Client: The target is the twitching motility protein PilT from Bacillota: MVKFIVGEKGTGKTKMMISMANEASKASKGHVVYIDRDKNHMYDLDRSLRFINAGDFQIENLKAFYGFLCGVISQNFDIETIFIDGIKVISDAEEECLKQFVENLENLNKKFEVDFIVSMSRNPNNVPEFLKSYF

The starting nanobody is: EVQLLESGGGEVQPGGSLRLSCAASGFIVGESILHWYRQAPGKQREWVSTIVFGILELYASSVKGRFTISRDNAKNTLYLQMSSLRAEDTAVYYCAKRATNDPLDREPGYWGQGTLVTVKP

Computed backbone of the complex, before any changes:
């Protein structure tokens, strides 16, 4: 599945994402990846999941981020769920780019059986219509 | 006051199906971390399934593909649809709620009284 957690800054999205990741890690015994912009939330995460600081890699657009995700999956085909939190290029994406990115996530989900849960800092009433089916 | 009331247990033949319900009050089901656990006679209580904020559905490997967790926000009710039931699924089934949504609080704080499921040999 592909899911988006959309809300403005300070609405508790990161706490929800961390809670979901910790529960998923219990079920998957460490087949969970959490991708964040920085290390500030790492200490709240279960030690059995893999944390990735995307801020280390200067990812400038959604195409680059998609390539990054492909690299993560290619290194470990046992990954069941990837949590993507605090990634500015996703939250700031225009509709055309976002639509292509979501289609790419669906294709990865079908091929590798990896679920994606993505946070997005935006007003949930001010997103492209196509994205609402992923809420 | 948080209350959880399970129902829908009973006797079933192997390969059969049951749907368990957990009527909730004192909190909103869709904004919570909710679980199903089960306890067979003489065994420790074991985790079965979790739904997180109505978004993420998780299953123990022993039930994956046979059981489905869901909720109905209008009825404020949690469900467990069980299919392809086996003798080893015989247990008292409990719904449970995390006391808080805090990521550091990982254990259930509230439990229902349970509903018995018996799969006949």
């Amino acid at each position: 599945m592909v899911k988006f957690i959309v809300g403005e800054k300070g609405t508790g999205k990161t706490k929800m994402m961390i809670s979901m990741a910790n529960e998923a890690s219990k079920a998957s015994k460490g087949h969970v990846v959490y991708i964040d912009r920085d290390k500030n939330h790492m200490y709240d995460l279960d030690r059995s999941l893999r944390f990735i600081n995307a801020g280390d890699f200067q990812i400038e657009n959604l195409k680059a981020f998609y390539g990054f995700l492909c690299g993560v999956i290619s290194q470990n085909f046992d990954i069941e769920t990837i949590f993507i939190d605090g990634i500015k290029v996703i939250s700031d994406a225009e509709e055309e780019c976002l639509k292509q990115f979501v289609e790419n996530l669906e294709n990865l989900n079908k091929k590798f059986e990896v679920d994606f849960i993505v946070s997005m800092s935006r007003n949930p009433n001010n997103v492209p219509e196509f994205l609402k089916s992923y809420f | 006051e948080v209350q959880l009331l399970e129902s829908g247990g009973g006797e079933v033949q192997p390969g059969g199906s049951l749907r368990l319900s957990c009527a909730a009050s004192g909190f909103i089901v869709g904004e919570s971390i909710l679980h199903w656990y089960r306890q067979a006679p003489g065994k420790q209580r074991e985790w079965v399934s979790t739904i997180v904020f109505g978004i993420l559905e998780l299953y123990a490997s022993s039930v994956k593909g046979r059981f489905t967790i869901s909720r109905d926000n209008a009825k404020n009710t949690l469900y467990l649809q069980m299919s392809s039931l086996r003798a080893e699924d015989t247990a008292v089934y409990y719904c449970a709620k995390r006391a808080t949504n805090d990521p550091l609080d990982r254990e259930p704080g509230y439990w229902g009284q349970g509903t018995l499921v018996t799969v006949k040999p």

How does it sit?

Consultant: The structures, and every gain, loss or neutral effect described here, are computed estimates rather than measurements. Numbering is sequential along each chain, not an antibody scheme.

The binder's CDR2 residues V52, F53, I55 and L56 surround M20 on a target helix, while its L58 and framework W47 reach target A27. Binder I33 in CDR1 and R98 in CDR3 meet target E23, and more of CDR3 extends to target I18, K26 and D46.

Client: Binder I55 rests against target I5 and M20. What is the verdict on I55D: tighter, looser or the same binding?

Consultant: Far looser, by prediction. The mutant cannot be placed reliably on the target, probably because burying a charge in this hydrophobic patch is costly.

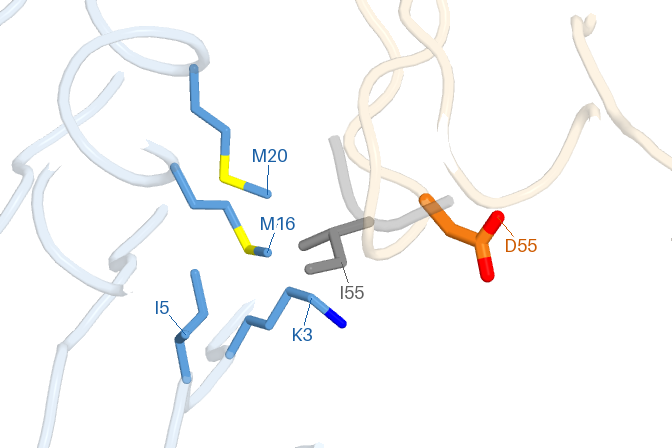
Binder I55D near target K3, I5, M16 and M20, with the old side chain gray, the new one orange and target residues blue. Throughout, dashed lines are the polar contacts of just the one model drawn; some don't hold up in repeat predictions, and the text doesn't count them.

Client: Binder R98 forms a salt bridge with target E23. Does R98H raise, lower or preserve binding?

Consultant: It is predicted to preserve it. Histidine hydrogen-bonds to E23, suggesting that a polar partner can replace the salt bridge. The starting sequence remains the working design.

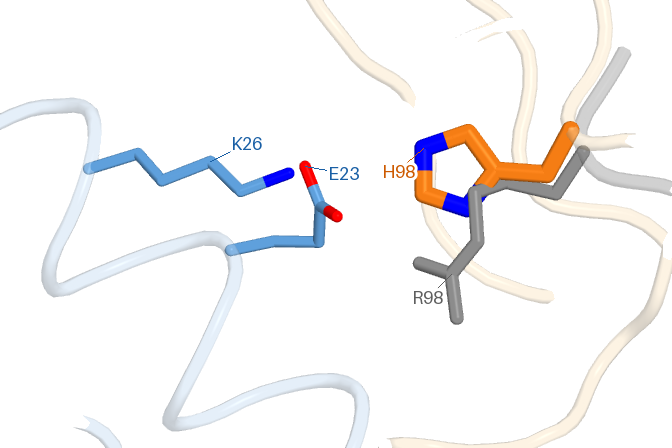
Binder R98H beside target E23 and K26.

Client: Binder L58 touches target E23, A24 and A27, and binder P103 touches target I18. Suppose I say L58F+P103W impairs recognition. True?

Consultant: True, predicted recognition suffers. F58 keeps the same partners, while W103 meets target N22 and D46 instead. Binder L56 gains target F83, but binder W47 loses target A27. The added bulk may shift the fit, though neither mutation can be blamed alone.

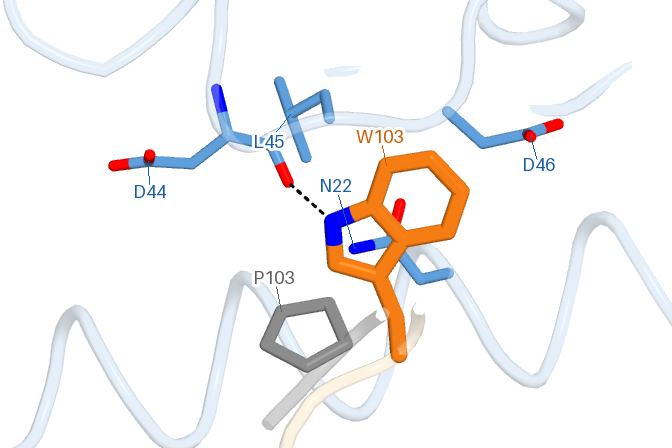
Binder P103W near target N22, D44, L45 and D46, with the old binder overlaid on the new pose.

Client: Binder L56 contacts target M20, and binder N101 makes a backbone hydrogen bond to target S19. Does L56V+N101D weaken binding?

Consultant: Yes, it is expected to. V56 touches target M20 and I117, D101 forms a salt bridge with target K15, and binder R106 gains a hydrogen bond to the backbone of target N22. These contacts do not explain the decline.

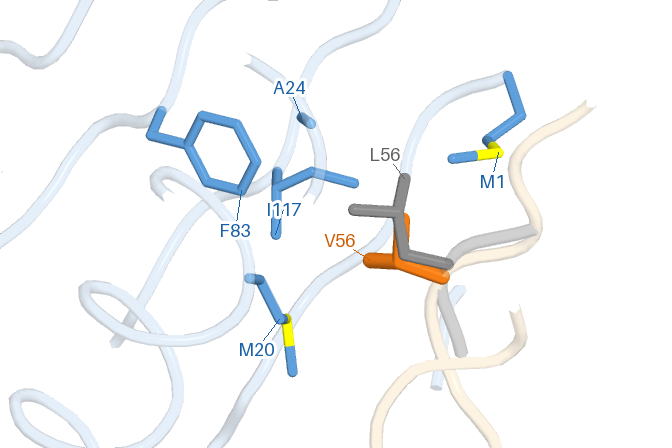
Binder L56V among target M1, M20, A24, F83 and I117.

Client: Binder R98 pairs with target E23, while binder R106 pairs with target D46 and makes a backbone hydrogen bond to target K26. Is R98N+R106T enhancing, neutral or detrimental for affinity?

Consultant: Enhancing, as modelled, and both mutations enter the working design. N98 hydrogen-bonds to E23. T106 keeps the backbone bond and nestles against target N22, E23 and K26, while binder P103 gains target K15 and S19. Shorter side chains may let CDR3 settle against the helix, outweighing the lost salt bridges, but this mutant cannot divide the credit.

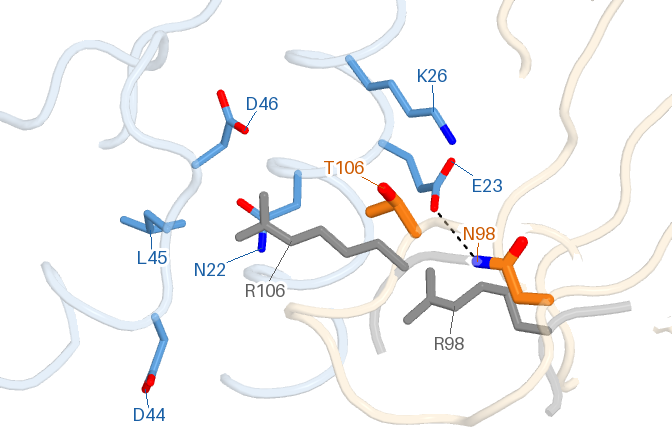
Binder R98N+R106T near target N22, E23, K26 and D46.

Client: Binder H35 in CDR1 only grazes target E23. Is H35G harmful or helpful to the complex?

Consultant: Very harmful, the prediction says. Glycine makes no lasting target contact, but so faint a loss hardly explains the effect. Histidine may instead support the binder's own structure.

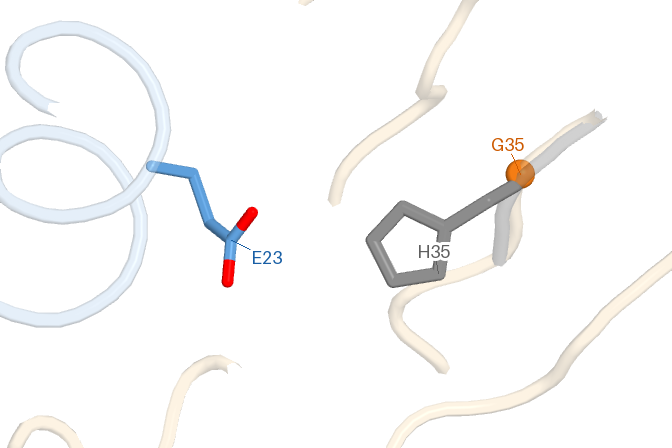
Binder H35G near target E23.

Client: Binder G30 in CDR1 has no stable target partner, and binder T106 lies against target N22, E23 and K26. Is binding with G30S+T106R tighter, looser or the same?

Consultant: Much looser, as computed. S30 finds no steady partner either. R106 regains its salt bridge to target D46, and binder N101 its bond to target S19, but the snug fit against target E23 and K26 goes. That loss may matter, although G30S could also contribute.

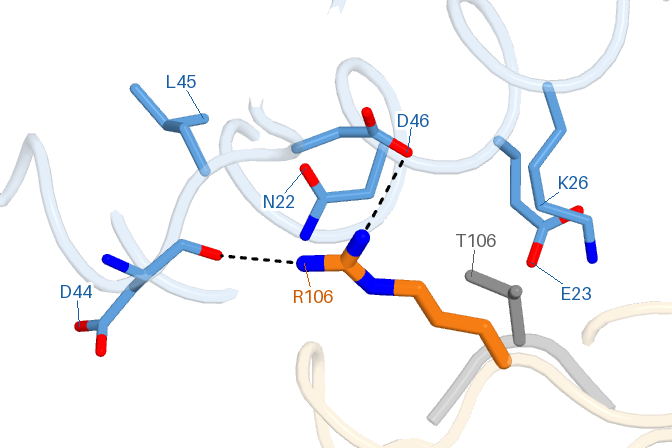
Binder T106R near target N22, E23, K26 and D46.

Client: Binder I33 leans on target E23. Does I33R raise, lower or preserve binding?

Consultant: It raises predicted binding and joins the working design. Arginine still lies against E23 and adds a salt bridge. Its long stem and positive tip probably suit this acidic residue better than a purely hydrophobic side chain.

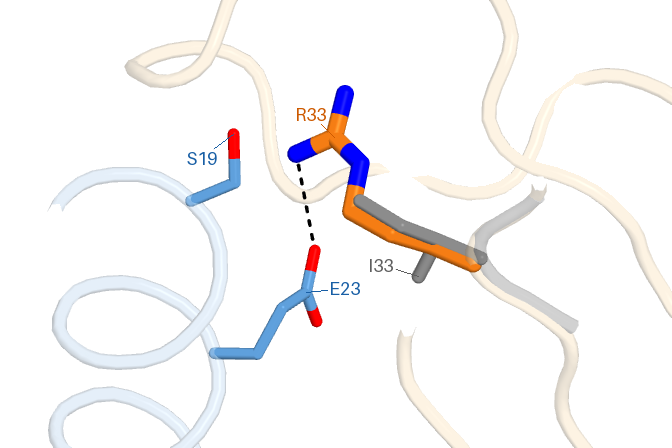
Binder I33R beside target S19 and E23.

Client: With that change, binder T106 still touches target N22, E23 and K26. T106R alone would impair recognition: true?

Consultant: True, modelled recognition is impaired. Arginine bridges to target D46 and keeps the backbone bond to K26, but gives up threonine's close fit. Binder N98 also loses its bond to target E23, and binder L56 and P103 lose target I117 and S19, respectively. This isolates a preference for threonine, probably because it seats the loop better.

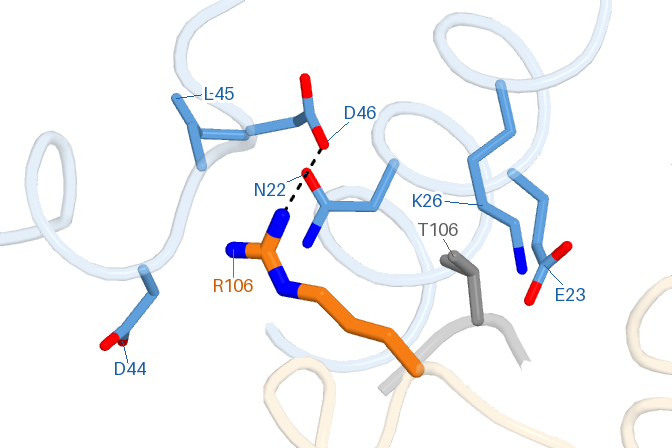
Binder T106R with target N22, E23, K26 and D46 around it.

Client: Back to binder I55, against target I5 and M20. Does I55T weaken binding?

Consultant: Yes, predicted binding drops sharply. Threonine keeps M20 but loses I5, and binder P103 loses target I18. Together with I55D, this suggests that the site needs a sizeable hydrophobic side chain.

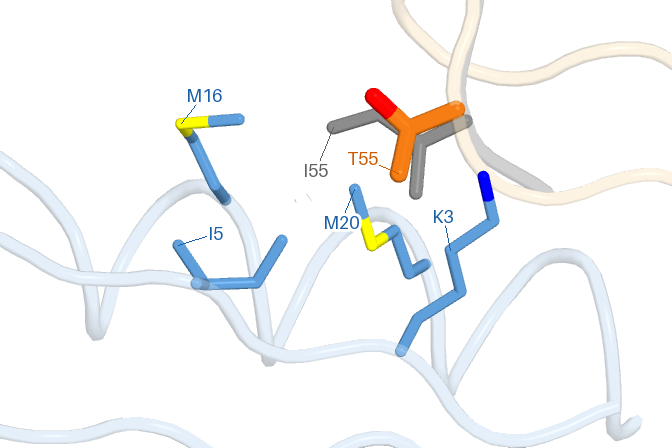
Binder I55T near target K3, I5, M16 and M20.

Client: Binder L104 in CDR3 touches target D44 and L45. How would you classify L104T: enhancing, neutral or detrimental?

Consultant: Enhancing for computed affinity, so the working design takes it. Threonine retains only the D44 contact. A small polar group may suit that acidic neighbor better than leucine, though the contacts alone do not explain the gain.

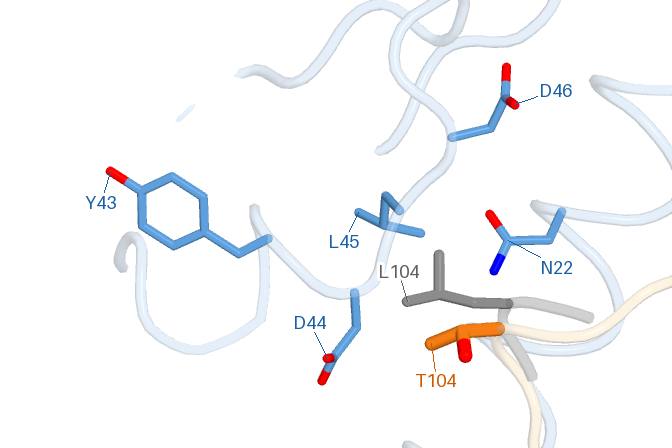
Binder L104T near target N22, Y43, D44, L45 and D46.

Client: Binder V52 contacts target M20 and E23, and binder T106 contacts target N22, E23 and K26. Is V52P+T106G harmful or helpful?

Consultant: Severely harmful, by prediction. P52 keeps its partners, but G106 only brushes K26. Binder R33 and N98 lose interactions with target E23, and binder T104 leaves target D44. Proline may strain CDR2, glycine may loosen CDR3, or both.

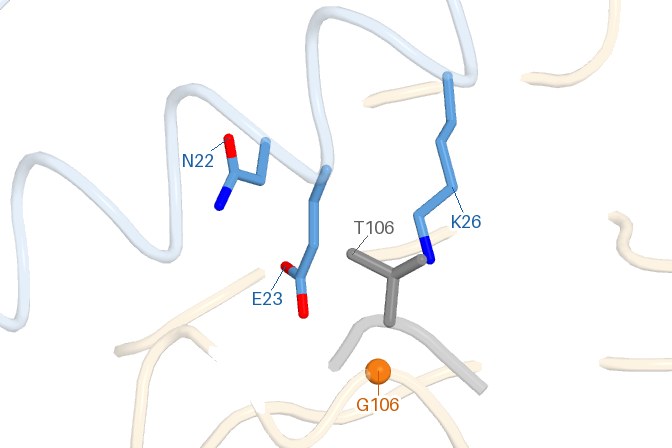
Binder T106G beside target N22, E23 and K26.

Client: Binder L56 now touches target M20 and I117, and binder T104 touches target D44. Your verdict on L56I+T104N: tighter, looser or the same?

Consultant: Looser, as modelled. Both positions keep their partners, and I56 adds target M1. The contacts offer no explanation, and either mutation could be responsible.

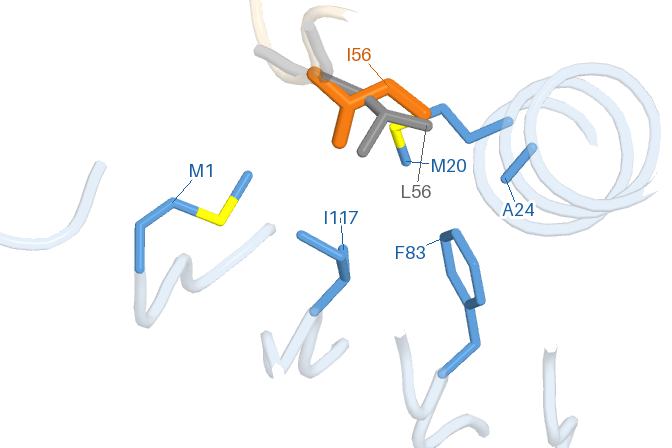
Binder L56I among target M1, M20, A24, F83 and I117.

Client: Binder R33 forms a salt bridge with target E23, and binder T106 sits against target N22, E23 and K26. Does R33Y+T106E raise, lower or preserve binding?

Consultant: It greatly lowers expected binding, leaving no dependable arrangement from which to read contacts. Removing a positive charge and adding a negative one near E23 is a plausible cause, but their effects cannot be separated.

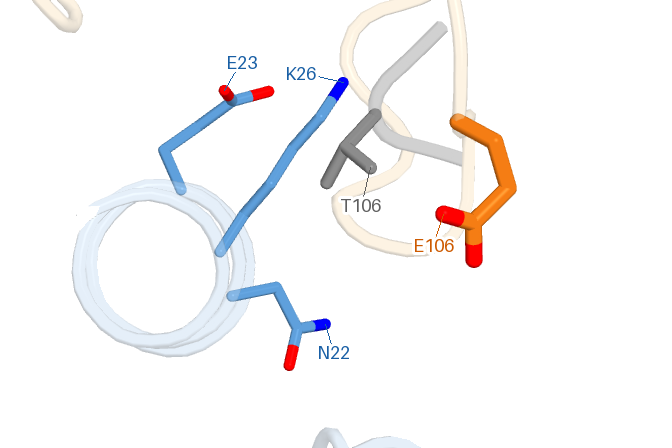
Binder T106E near target N22, E23 and K26, with the mutant overlaid on the earlier design's pose.

Client: Binder P108 in CDR3 just skims target K26. P108D would impair recognition: true?

Consultant: True, computed recognition declines, even though aspartate forms a salt bridge with K26. Proline's restraint on the loop may be worth more than the added charge pair.

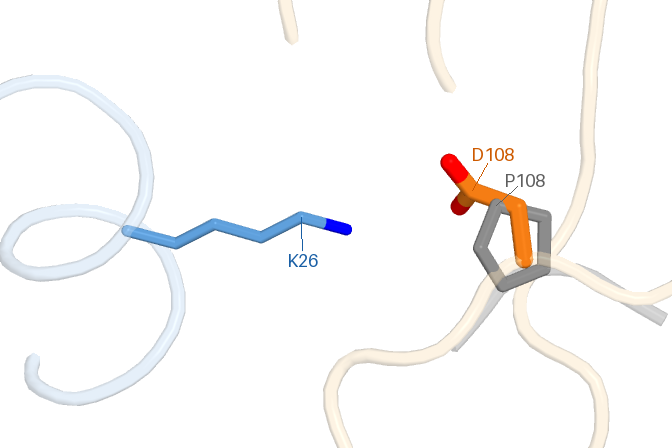
Binder P108D beside target K26.

Client: Which design comes out best overall?

Consultant: The one carrying I33R+R98N+L104T+R106T, predicted to bind far better than the start, with a confidently modelled interface: EVQLLESGGGEVQPGGSLRLSCAASGFIVGESRLHWYRQAPGKQREWVSTIVFGILELYASSVKGRFTISRDNAKNTLYLQMSSLRAEDTAVYYCAKNATNDPTDTEPGYWGQGTLVTVKP

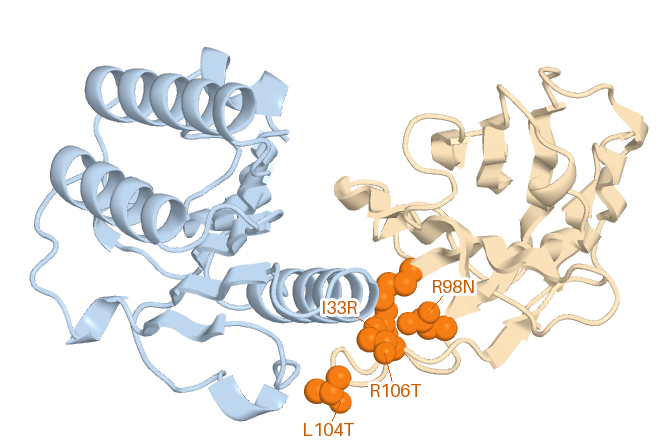
The final complex, with the target pale blue, the binder pale orange and side chains that differ from the start as orange spheres.

Client: What does this target want from a binder?

Consultant: The predictions favor hydrophobic cover over target I5, M20 and A27, supplied by binder W47, V52, F53, I55, L56 and L58, with the clearest evidence for I55. Target E23 suits a positive partner at binder position 33, alongside a hydrogen-bonding side chain at 98. In CDR3, they favor compact threonines at 104, beside target D44, and at 106, against target N22, E23 and K26. Binder P103 also lies along that helix, and binder E107 pairs with target K26.

They argue against polar or charged residues at binder position 55, arginine at 106, glycine at 35 and aspartate at 108. A new salt bridge appears useful when it preserves the existing fit, and residues that hardly touch the target may still hold the binder in shape.